# Shaping a nanobody against PqqD

An arginine on one helix of PqqD sets a positive charge in an otherwise varied surface, close to an aspartate, a phenylalanine and the exposed edge of a β-strand. This is our site on the target, the pyrroloquinoline quinone biosynthesis peptide chaperone from Actinomycetes, and the binder is a 114-residue nanobody. None of these binders has been made or tested: structures and binding effects alike are predictions.

Target: MSADRAWRPRVAASAVLRRDHVRRSDVLLLPERVVVLHGSGRAVLDLCDGSRTVEEITAALGRAHSGPVAADDVASFLGRLRTQGCLR

Starting nanobody: QVQLVESGGGLVQVGGSLRLSCVVSGSIPSNARYGWYRQAPGKRREMVADIDSLLTEIYAGSVKGRFTISRDNAKKTSYLQMNNVKPEDTGVYYCRLLGGGDYWGQGTQVTVSS

Co-folded model of the target and the binder:
């Protein structure tokens, strides 16, 4: 059983979510990084409160989203943000 | 076999603008992401910007508000728009593709002059 199956992503305490009115997008601010979020990426991040596994996040997006979001896209997004210090 | 070719580098004045392009040949998985990295002489290669398949952009703090990454999936191309450039932006800029493998372009030189 892989470690990814047990991981319950949570937005890092150091990250601040803000609206960027110039870009008309949401941004996640960190000391050394800026993450600009759109559509599906923001929806994934909203589910990262430490209560859901990656599989559960993917399933929740499928129920709430008008179109499918591929599991591989979600996993890649979450893994990337973890590497960048945005998620715990 | 995947190949990345950067273009658009050159000489630019402080405060000016430059647009870099990275064209990918070969097969790209749907979840691939593009990265732009840079390396100044004598320094380590550093991440500048990254864009994934969900169009989520990540920027280094040093380029915040000045650089913009984008992608055009139909053209298998990523762009790095560099605005308000500074002398510290001088270096070789590399495109990176992550997905199905880890691929790098040859790099394109950007030189910021006063």
């Amino acid at each position: 059983m892989s470690a990814d199956r047990a991981w319950r992503p949570r937005v890092a305490a150091s990250a601040v979510l803000r609206r960027d009115h110039v870009r008309r997008s949401d941004v996640l601010l960190l000391p050394e990084r800026v993450v600009v979020l759109h559509g599906s990426g923001r929806a994934v991040l909203d589910l990262c409160d430490g209560s859901r596994t990656v599989e559960e996040i993917t399933a929740a997006l499928g129920r709430a989203h008008s179109g499918p979001v591929a599991a591989d896209d979600v996993a890649s997004f979450l893994g990337r943000l973890r590497t960048q210090g945005c998620l715990r | 076999q995947v190949q990345l070719v950067e273009s658009g580098g050159g000489l630019v004045q402080v405060g000016g603008s430059l647009r870099l392009s990275c064209v990918v040949s070969g097969s790209i998985p749907s979840n691939a992401r593009y990265g732009w990295y840079r390396q100044a002489p004598g320094k380590r290669r550093e991440m500048v910007a990254d864009i994934d398949s969900l169009l989520t952009e990540i920027y280094a703090g040093s380029v915040k508000g000045r650089f913009t990454i984008s992608r055009d999936n139909a053209k298998k191309t990523s762009y790095l728009q560099m605005n308000n450039v500074k002398p510290e932006d001088t270096g070789v800029y590399y495109c990176r593709l992550l997905g199905g493998g880890d691929y790098w372009g040859q790099g394109t030189q950007v030189t910021v002059s006063s």

Numbering is sequential along each chain, not by an antibody scheme. At the start, the binder's CDR2 lies against the target's Asp73, Phe77 and Arg80, while binder Glu57 and Tyr59 pair backbone to backbone with target Val36 and Val34. Each variant makes substitutions in the best binder so far, called the reference, and is compared with it.

## 1. D50E, L55D

D50E and L55D: predicted binding improves over the reference. In CDR2, Glu50 keeps the salt bridge to target Arg80 but gives up Asp50's packing and backbone hydrogen bond there, and binder Asp52 loses its own bridge. Asp55, like the leucine before it, only grazes target Val36 and His38. The contacts do not explain the gain. Both substitutions enter the reference.

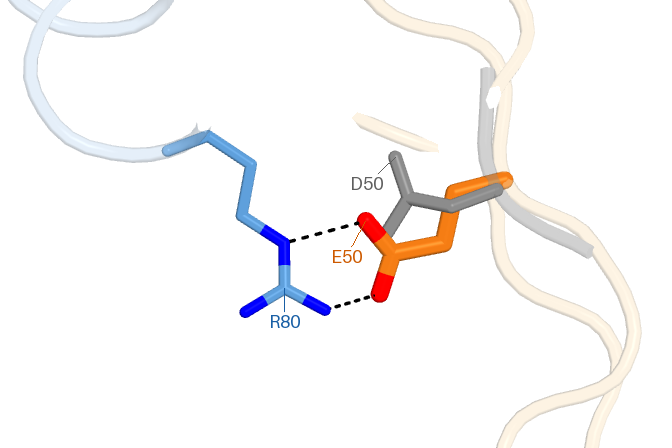
D50E beside target Arg80, with the old side chain gray, the new one orange and the target's residues blue. Throughout, dashed lines are the polar contacts of just the one model drawn; the text counts only contacts that most of the models share.

## 2. N31H, D52Q, T56S

N31H, D52Q and T56S are expected to weaken the complex. In CDR1, Asn31 rested on target Asp72 and Asp73, whereas His31 hardly reaches Asp73. Gln52 gains packing on target Phe77 and Arg80, and Ser56 adds contact with target Leu37 and a hydrogen bond to the His38 backbone. More contacts need not mean a better design, and the reference stands.

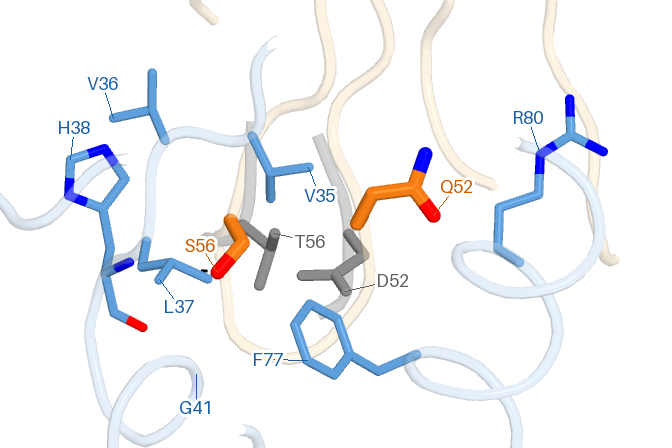
T56S and D52Q near target Leu37, His38, Phe77 and Arg80.

## 3. S53V, L54F

The S53V, L54F variant is predicted to bind far less tightly than the reference. Val53 replaces a hydrogen bond to target Asp73 with packing, which may leave that carboxylate short of a partner. Phe54 keeps the leucine's contacts with target Asp73 and Phe77 and extends to Ser40 and Val74. The contacts alone hardly account for so large a loss. The pair is set aside.

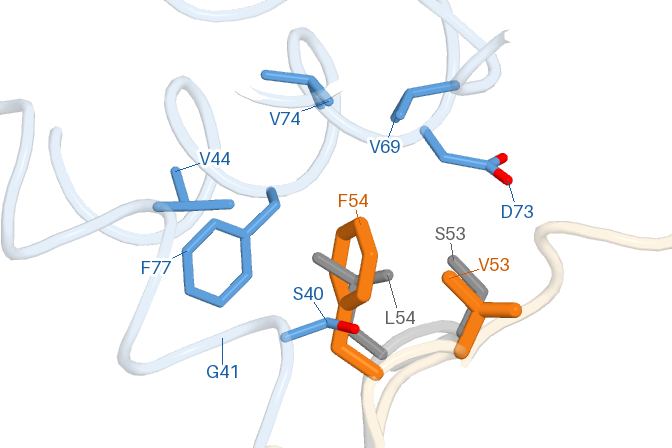
L54F and S53V among target Ser40, Asp73, Val74 and Phe77.

## 4. L54F, I58T

With L54F and I58T, computed binding goes down. Phe54 reaches between the target's helices to Gly41 and Val44. Thr58 keeps the isoleucine's contact with target Val35, adding packing on target Arg33 and a hydrogen bond to Gln84. However, binder Glu50 loses its salt bridge to target Arg80, which Asp52 takes up. That rearrangement, or a polar group at a largely hydrophobic spot, may be the cost. Neither substitution is kept.

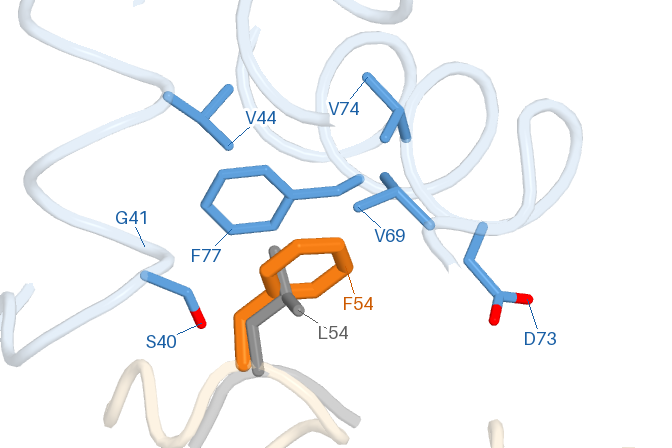
L54F with target Ser40, Gly41, Val44, Val74 and Phe77.

## 5. R33E, S53V, L54F

R33E, S53V and L54F: modelled binding improves over the reference. This is variant 3 plus R33E, so the reversal can be assigned to that CDR1 substitution. Binder Arg33 lay against target Arg80, positive beside positive. Glu33 keeps the hydrogen bond to target Ser76 and presumably relieves the repulsion.

Val53 again packs on target Asp73, and Phe54 lies between the helices. Binder Glu50 and Met47 now engage target Gln84, and Ile58 meets Leu81. All three substitutions are carried forward.

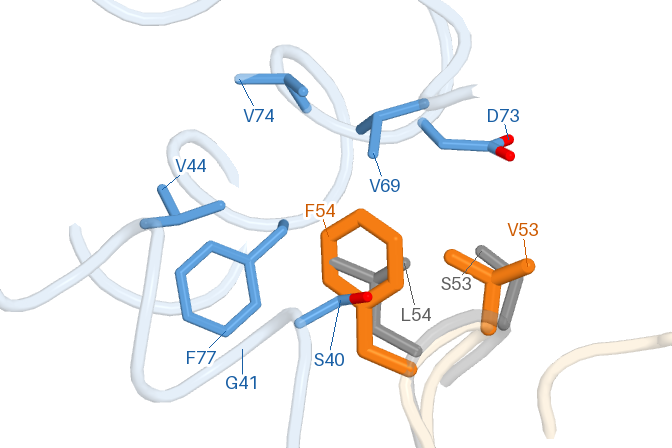
L54F and S53V against target Gly41, Asp73, Val74 and Phe77.

## 6. E50D, F54Y, T56I

E50D, F54Y and T56I are expected to weaken the complex severely, and no reliable pose emerges. In the reference, Glu50 links target Arg80 and Gln84, while Phe54 and Thr56 both touch Phe77. A shorter acid, a hydroxyl on the packed ring or extra bulk at 56 could each disturb this, but there are no trustworthy contacts to decide among them. The reference is unchanged.

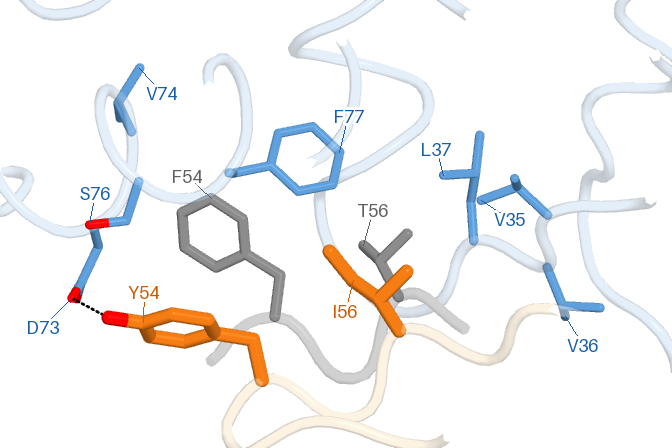
F54Y and T56I with target Val35, Leu37, Val74 and Phe77.

## 7. T56S, R96Y, L98I

The T56S, R96Y, L98I variant is predicted to bind less tightly than the reference. In CDR3, Tyr96 removes a positive charge near target Arg80, and Ile98 packs on that arginine where leucine only brushed it. Both look helpful. Ser56, though, trades packing on target Phe77 for a hydrogen bond to the His38 backbone. T56S also appears in variant 2, so threonine's methyl group may matter. Nothing is retained.

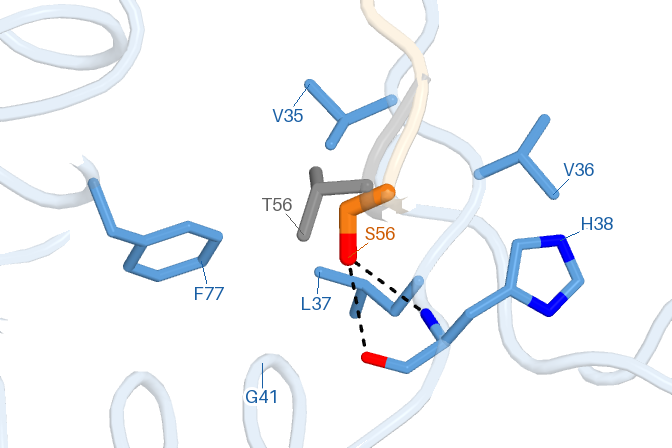
T56S near target His38 and Phe77.

## 8. D55G, Y59D

With D55G and Y59D, predicted binding falls sharply, and the binder cannot be placed with confidence. Asp55 had little contact to lose, although glycine may loosen the loop. Tyr59 paired with the backbone of target Val34 and packed on Val36, a hydrophobic neighbor that an aspartate would suit poorly. Both substitutions are dropped.

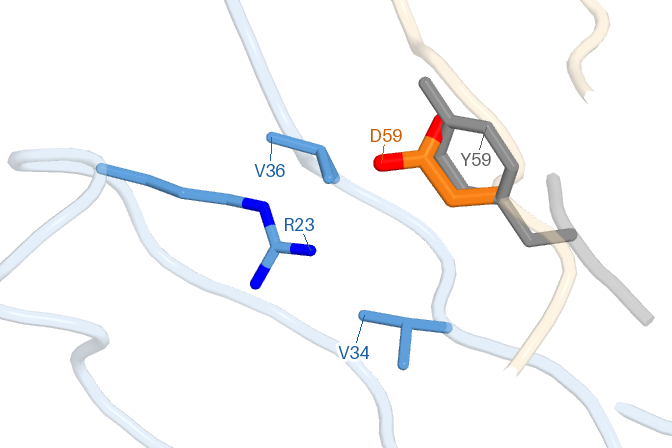
Y59D with target Arg23, Val34 and Val36.

## 9. D52N, Y59T, L98I

D52N, Y59T and L98I: computed binding deteriorates greatly against the reference. Asn52 and Ile98 turn glancing contacts into packing on target Phe77 and Arg80, respectively. Thr59 preserves the backbone bond to target Val34 but loses the ring's packing on Val36. This suggests that strand pairing also needs side-chain support, though the variant does not isolate it. We keep the reference.

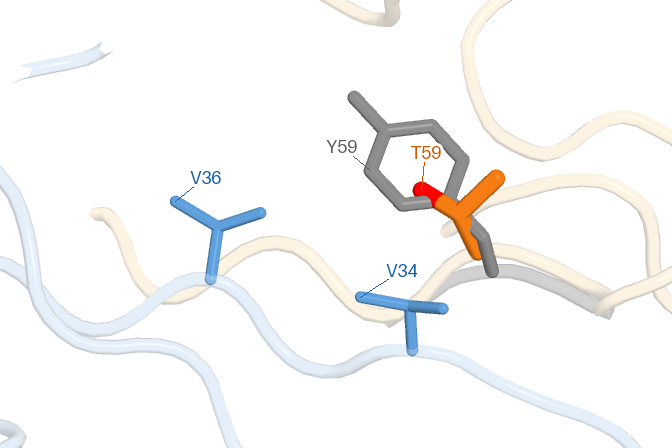
Y59T beside target Val34 and Val36.

## 10. D52I, V53N, L98Q

D52I, V53N and L98Q are expected to leave the complex about as strong as before. Ile52 packs on target Phe77, Arg80 and Leu81, where aspartate made little contact. Asn53 adds a hydrogen bond to the backbone of target Asp73, and Gln98 adds one to Arg80. The cost of stripping water from polar groups may offset these gains. The reference stays.

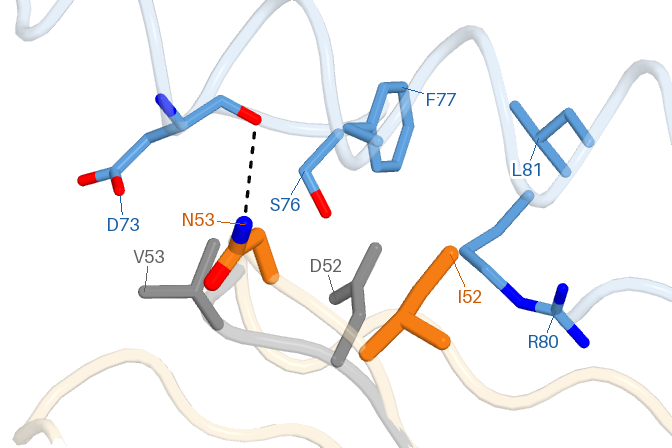
V53N and D52I with target Asp73, Phe77, Arg80 and Leu81.

## 11. E50F, D55Y

The E50F, D55Y variant is predicted to bind much less tightly than the reference. Phe50 can form neither the salt bridge to target Arg80 nor the hydrogen bond to Gln84, and Tyr55 gains no real contact. Binder Glu33 takes over as the arginine's partner, apparently without making up the loss. Both substitutions also remove an acid, and neither is kept.

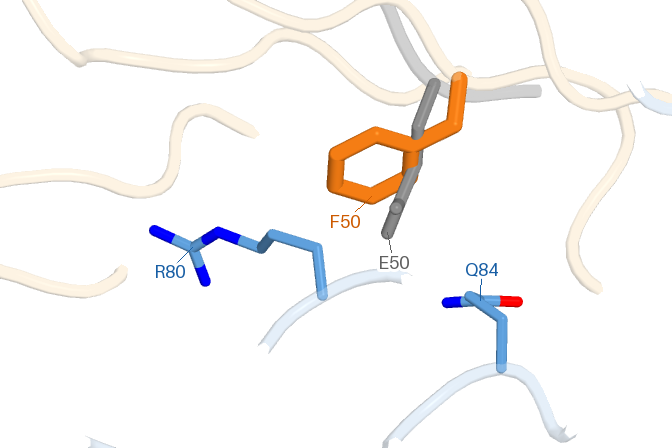
E50F facing target Arg80 and Gln84.

## 12. D55Y, T56L

With D55Y and T56L, modelled binding drops steeply, leaving no dependable pose. Thr56 rested on target Phe77, and leucine, like isoleucine in variant 6, may be too large there. Yet D55Y is shared with variant 11, so either substitution could be responsible. The reference holds.

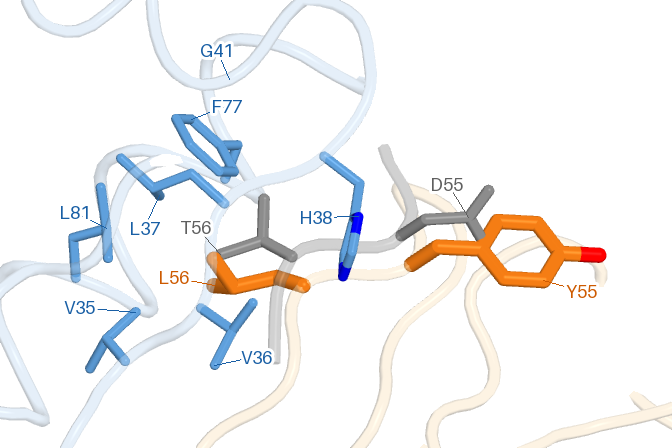
T56L and D55Y near target Val36, His38 and Phe77.

## 13. F54Y, I58W, Y59R

F54Y, I58W and Y59R: predicted binding deteriorates greatly, and the binder adopts a different pose. Trp58 leaves the isoleucine's site at target Val35 and Leu81 for the pocket Phe54 occupied, while Tyr54 moves to target Val35 and Val36. Arg59 abandons the strand and forms a salt bridge with target Asp73. The pocket again holds an aromatic ring, but the original strand pairing at 59 is gone. The variant is discarded.

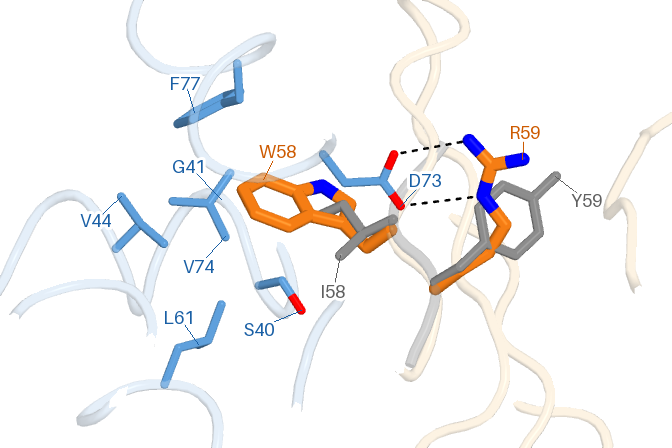
I58W and Y59R near target Val44, Asp73 and Phe77, with the old binder laid onto the new pose.

## 14. D52T, V53S

D52T and V53S are expected to strengthen the complex. Thr52 packs on target Arg80, whereas Asp52 only skimmed Phe77. Ser53, the starting residue restored, keeps valine's packing on target Asp73, bonds to its backbone and also touches Phe77. Binder Asn31 and Glu57 gain hydrogen bonds to target Asp73 and His38, and Phe54 reaches Val44. Small hydroxyl-bearing residues seem to let the loop settle closely. The pair joins the reference.

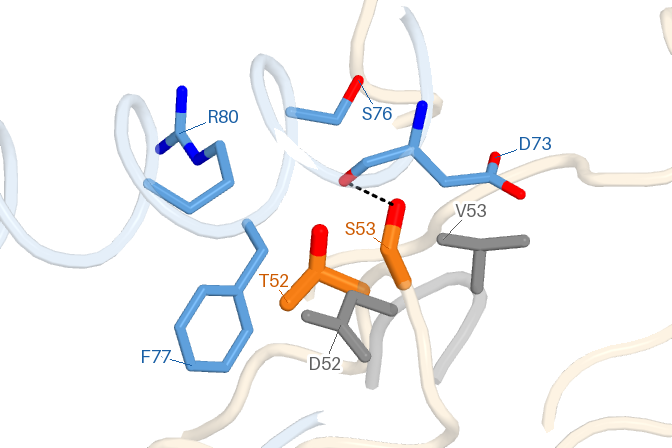
V53S and D52T with target Asp73, Ser76, Phe77 and Arg80.

## 15. N31G, L98D

The N31G, L98D variant is predicted to bind less tightly than the reference. Gly31 loses the hydrogen bond to target Asp73. Asp98 exchanges leucine's packing on target Arg80 for a salt bridge, and binder Glu33 forms one too. With binder Glu50 already there, further acids may add little while repelling one another. Neither substitution is kept.

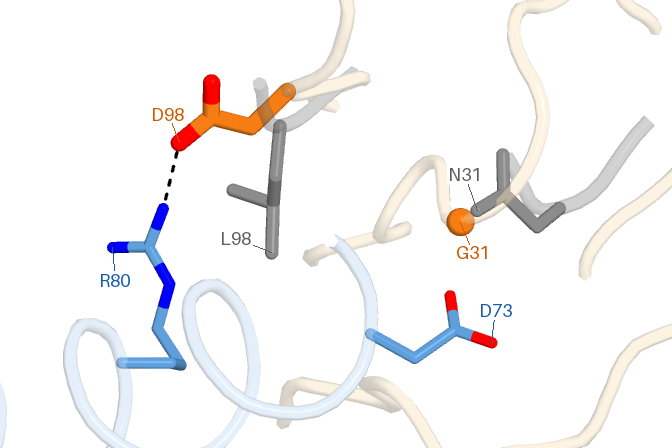
L98D and N31G with target Arg80 and Asp73.

## 16. F54N, E57R

With F54N and E57R, computed binding goes far down, and no credible pose is found. Asparagine is small and polar for the pocket that Phe54 filled. Arginine reverses the charge of Glu57, which lay on target Val36 and hydrogen-bonded to His38. Either change could plausibly dislodge CDR2. The reference remains.

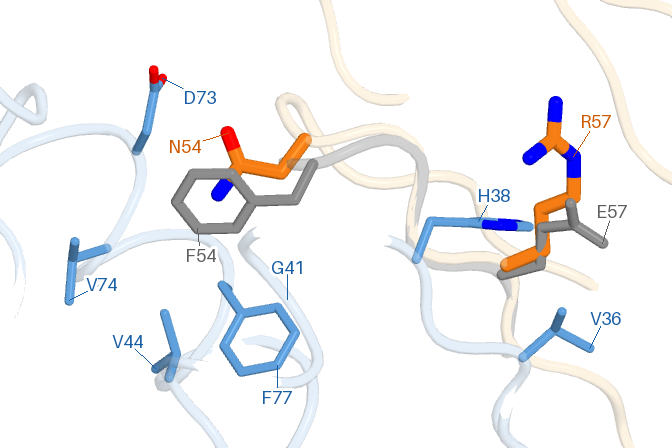
F54N and E57R near target Val36, His38, Val74 and Phe77, with the variant laid onto the earlier design's pose.

## 17. E33L, Y59W

E33L and Y59W: predicted binding deteriorates greatly against the reference. Glu33 had little direct contact in this reference. Leu33 packs on target Arg80 but removes a nearby negative charge, so the glutamate may offer more than relief from repulsion. Trp59 keeps its backbone bond, yet its ring shifts from target Val36 to Val34. Both are dropped.

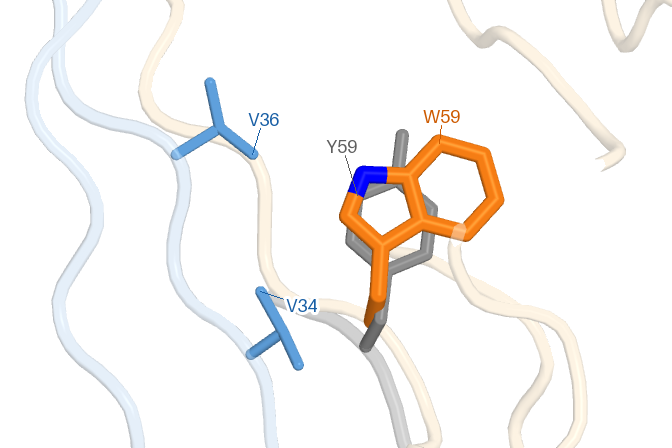
Y59W beside target Val34 and Val36.

## 18. D55E, Y59F, L98F

D55E, Y59F and L98F are expected to weaken the complex. Glu55 gains packing on target His38, Phe59 preserves tyrosine's contacts with target Val34 and Val36, and Phe98 packs on target Arg80 as leucine did. The contacts offer no explanation for the decline, and the reference is retained.

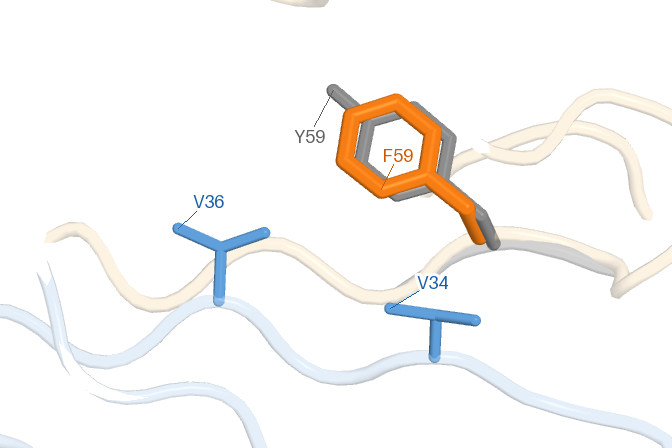
Y59F beside target Val34 and Val36.

## What the target asks of a binder

The best design is variant 14, which differs from the start by R33E, D50E, D52T, L54F and L55D. It is predicted to bind far better than the starting nanobody, with a confidently modelled interface.

Final nanobody: QVQLVESGGGLVQVGGSLRLSCVVSGSIPSNAEYGWYRQAPGKRREMVAEITSFDTEIYAGSVKGRFTISRDNAKKTSYLQMNNVKPEDTGVYYCRLLGGGDYWGQGTQVTVSS

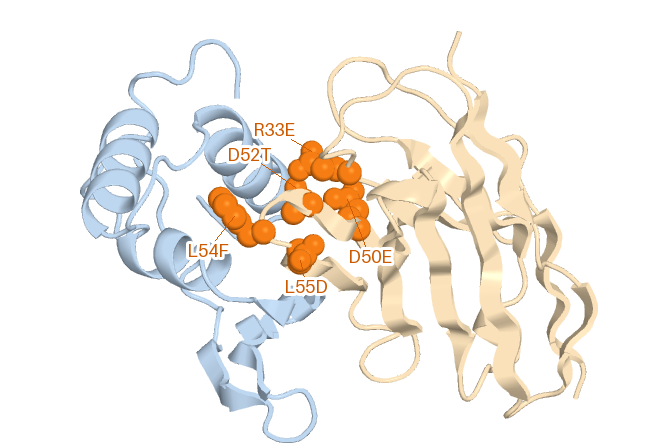
The final complex, with the target pale blue, the binder pale orange and the side chains that differ from the start as orange spheres.

Around target Arg80, the predictions favor glutamate at binder 33 over arginine, the clearest single lesson. They also favor Glu50, which reaches both Arg80 and Gln84, with Thr52 and Leu98 packed against the arginine. Binder Arg96 remains close by, so not every like charge has to go.

On the target's helices, they favor binder Phe54 between Gly41, Val44, Val74 and Phe77, though only in suitable company, since it helps form a better design only once Glu33 is present. Small polar residues, binder Asn31 and Ser53, suit target Asp73, and Thr56 suits Phe77.

Along the target's strand, they favor the backbone pairing of binder Glu57 and Tyr59, with both packed on Val36 and Ile58 against Val35 and Leu81.

The predictions counsel against polar replacements at binder 54, smaller or larger residues at 56 and 58, and any tested replacement of Tyr59 or Asp55. These warnings come from combined substitutions, so they apply most firmly to the combinations tried.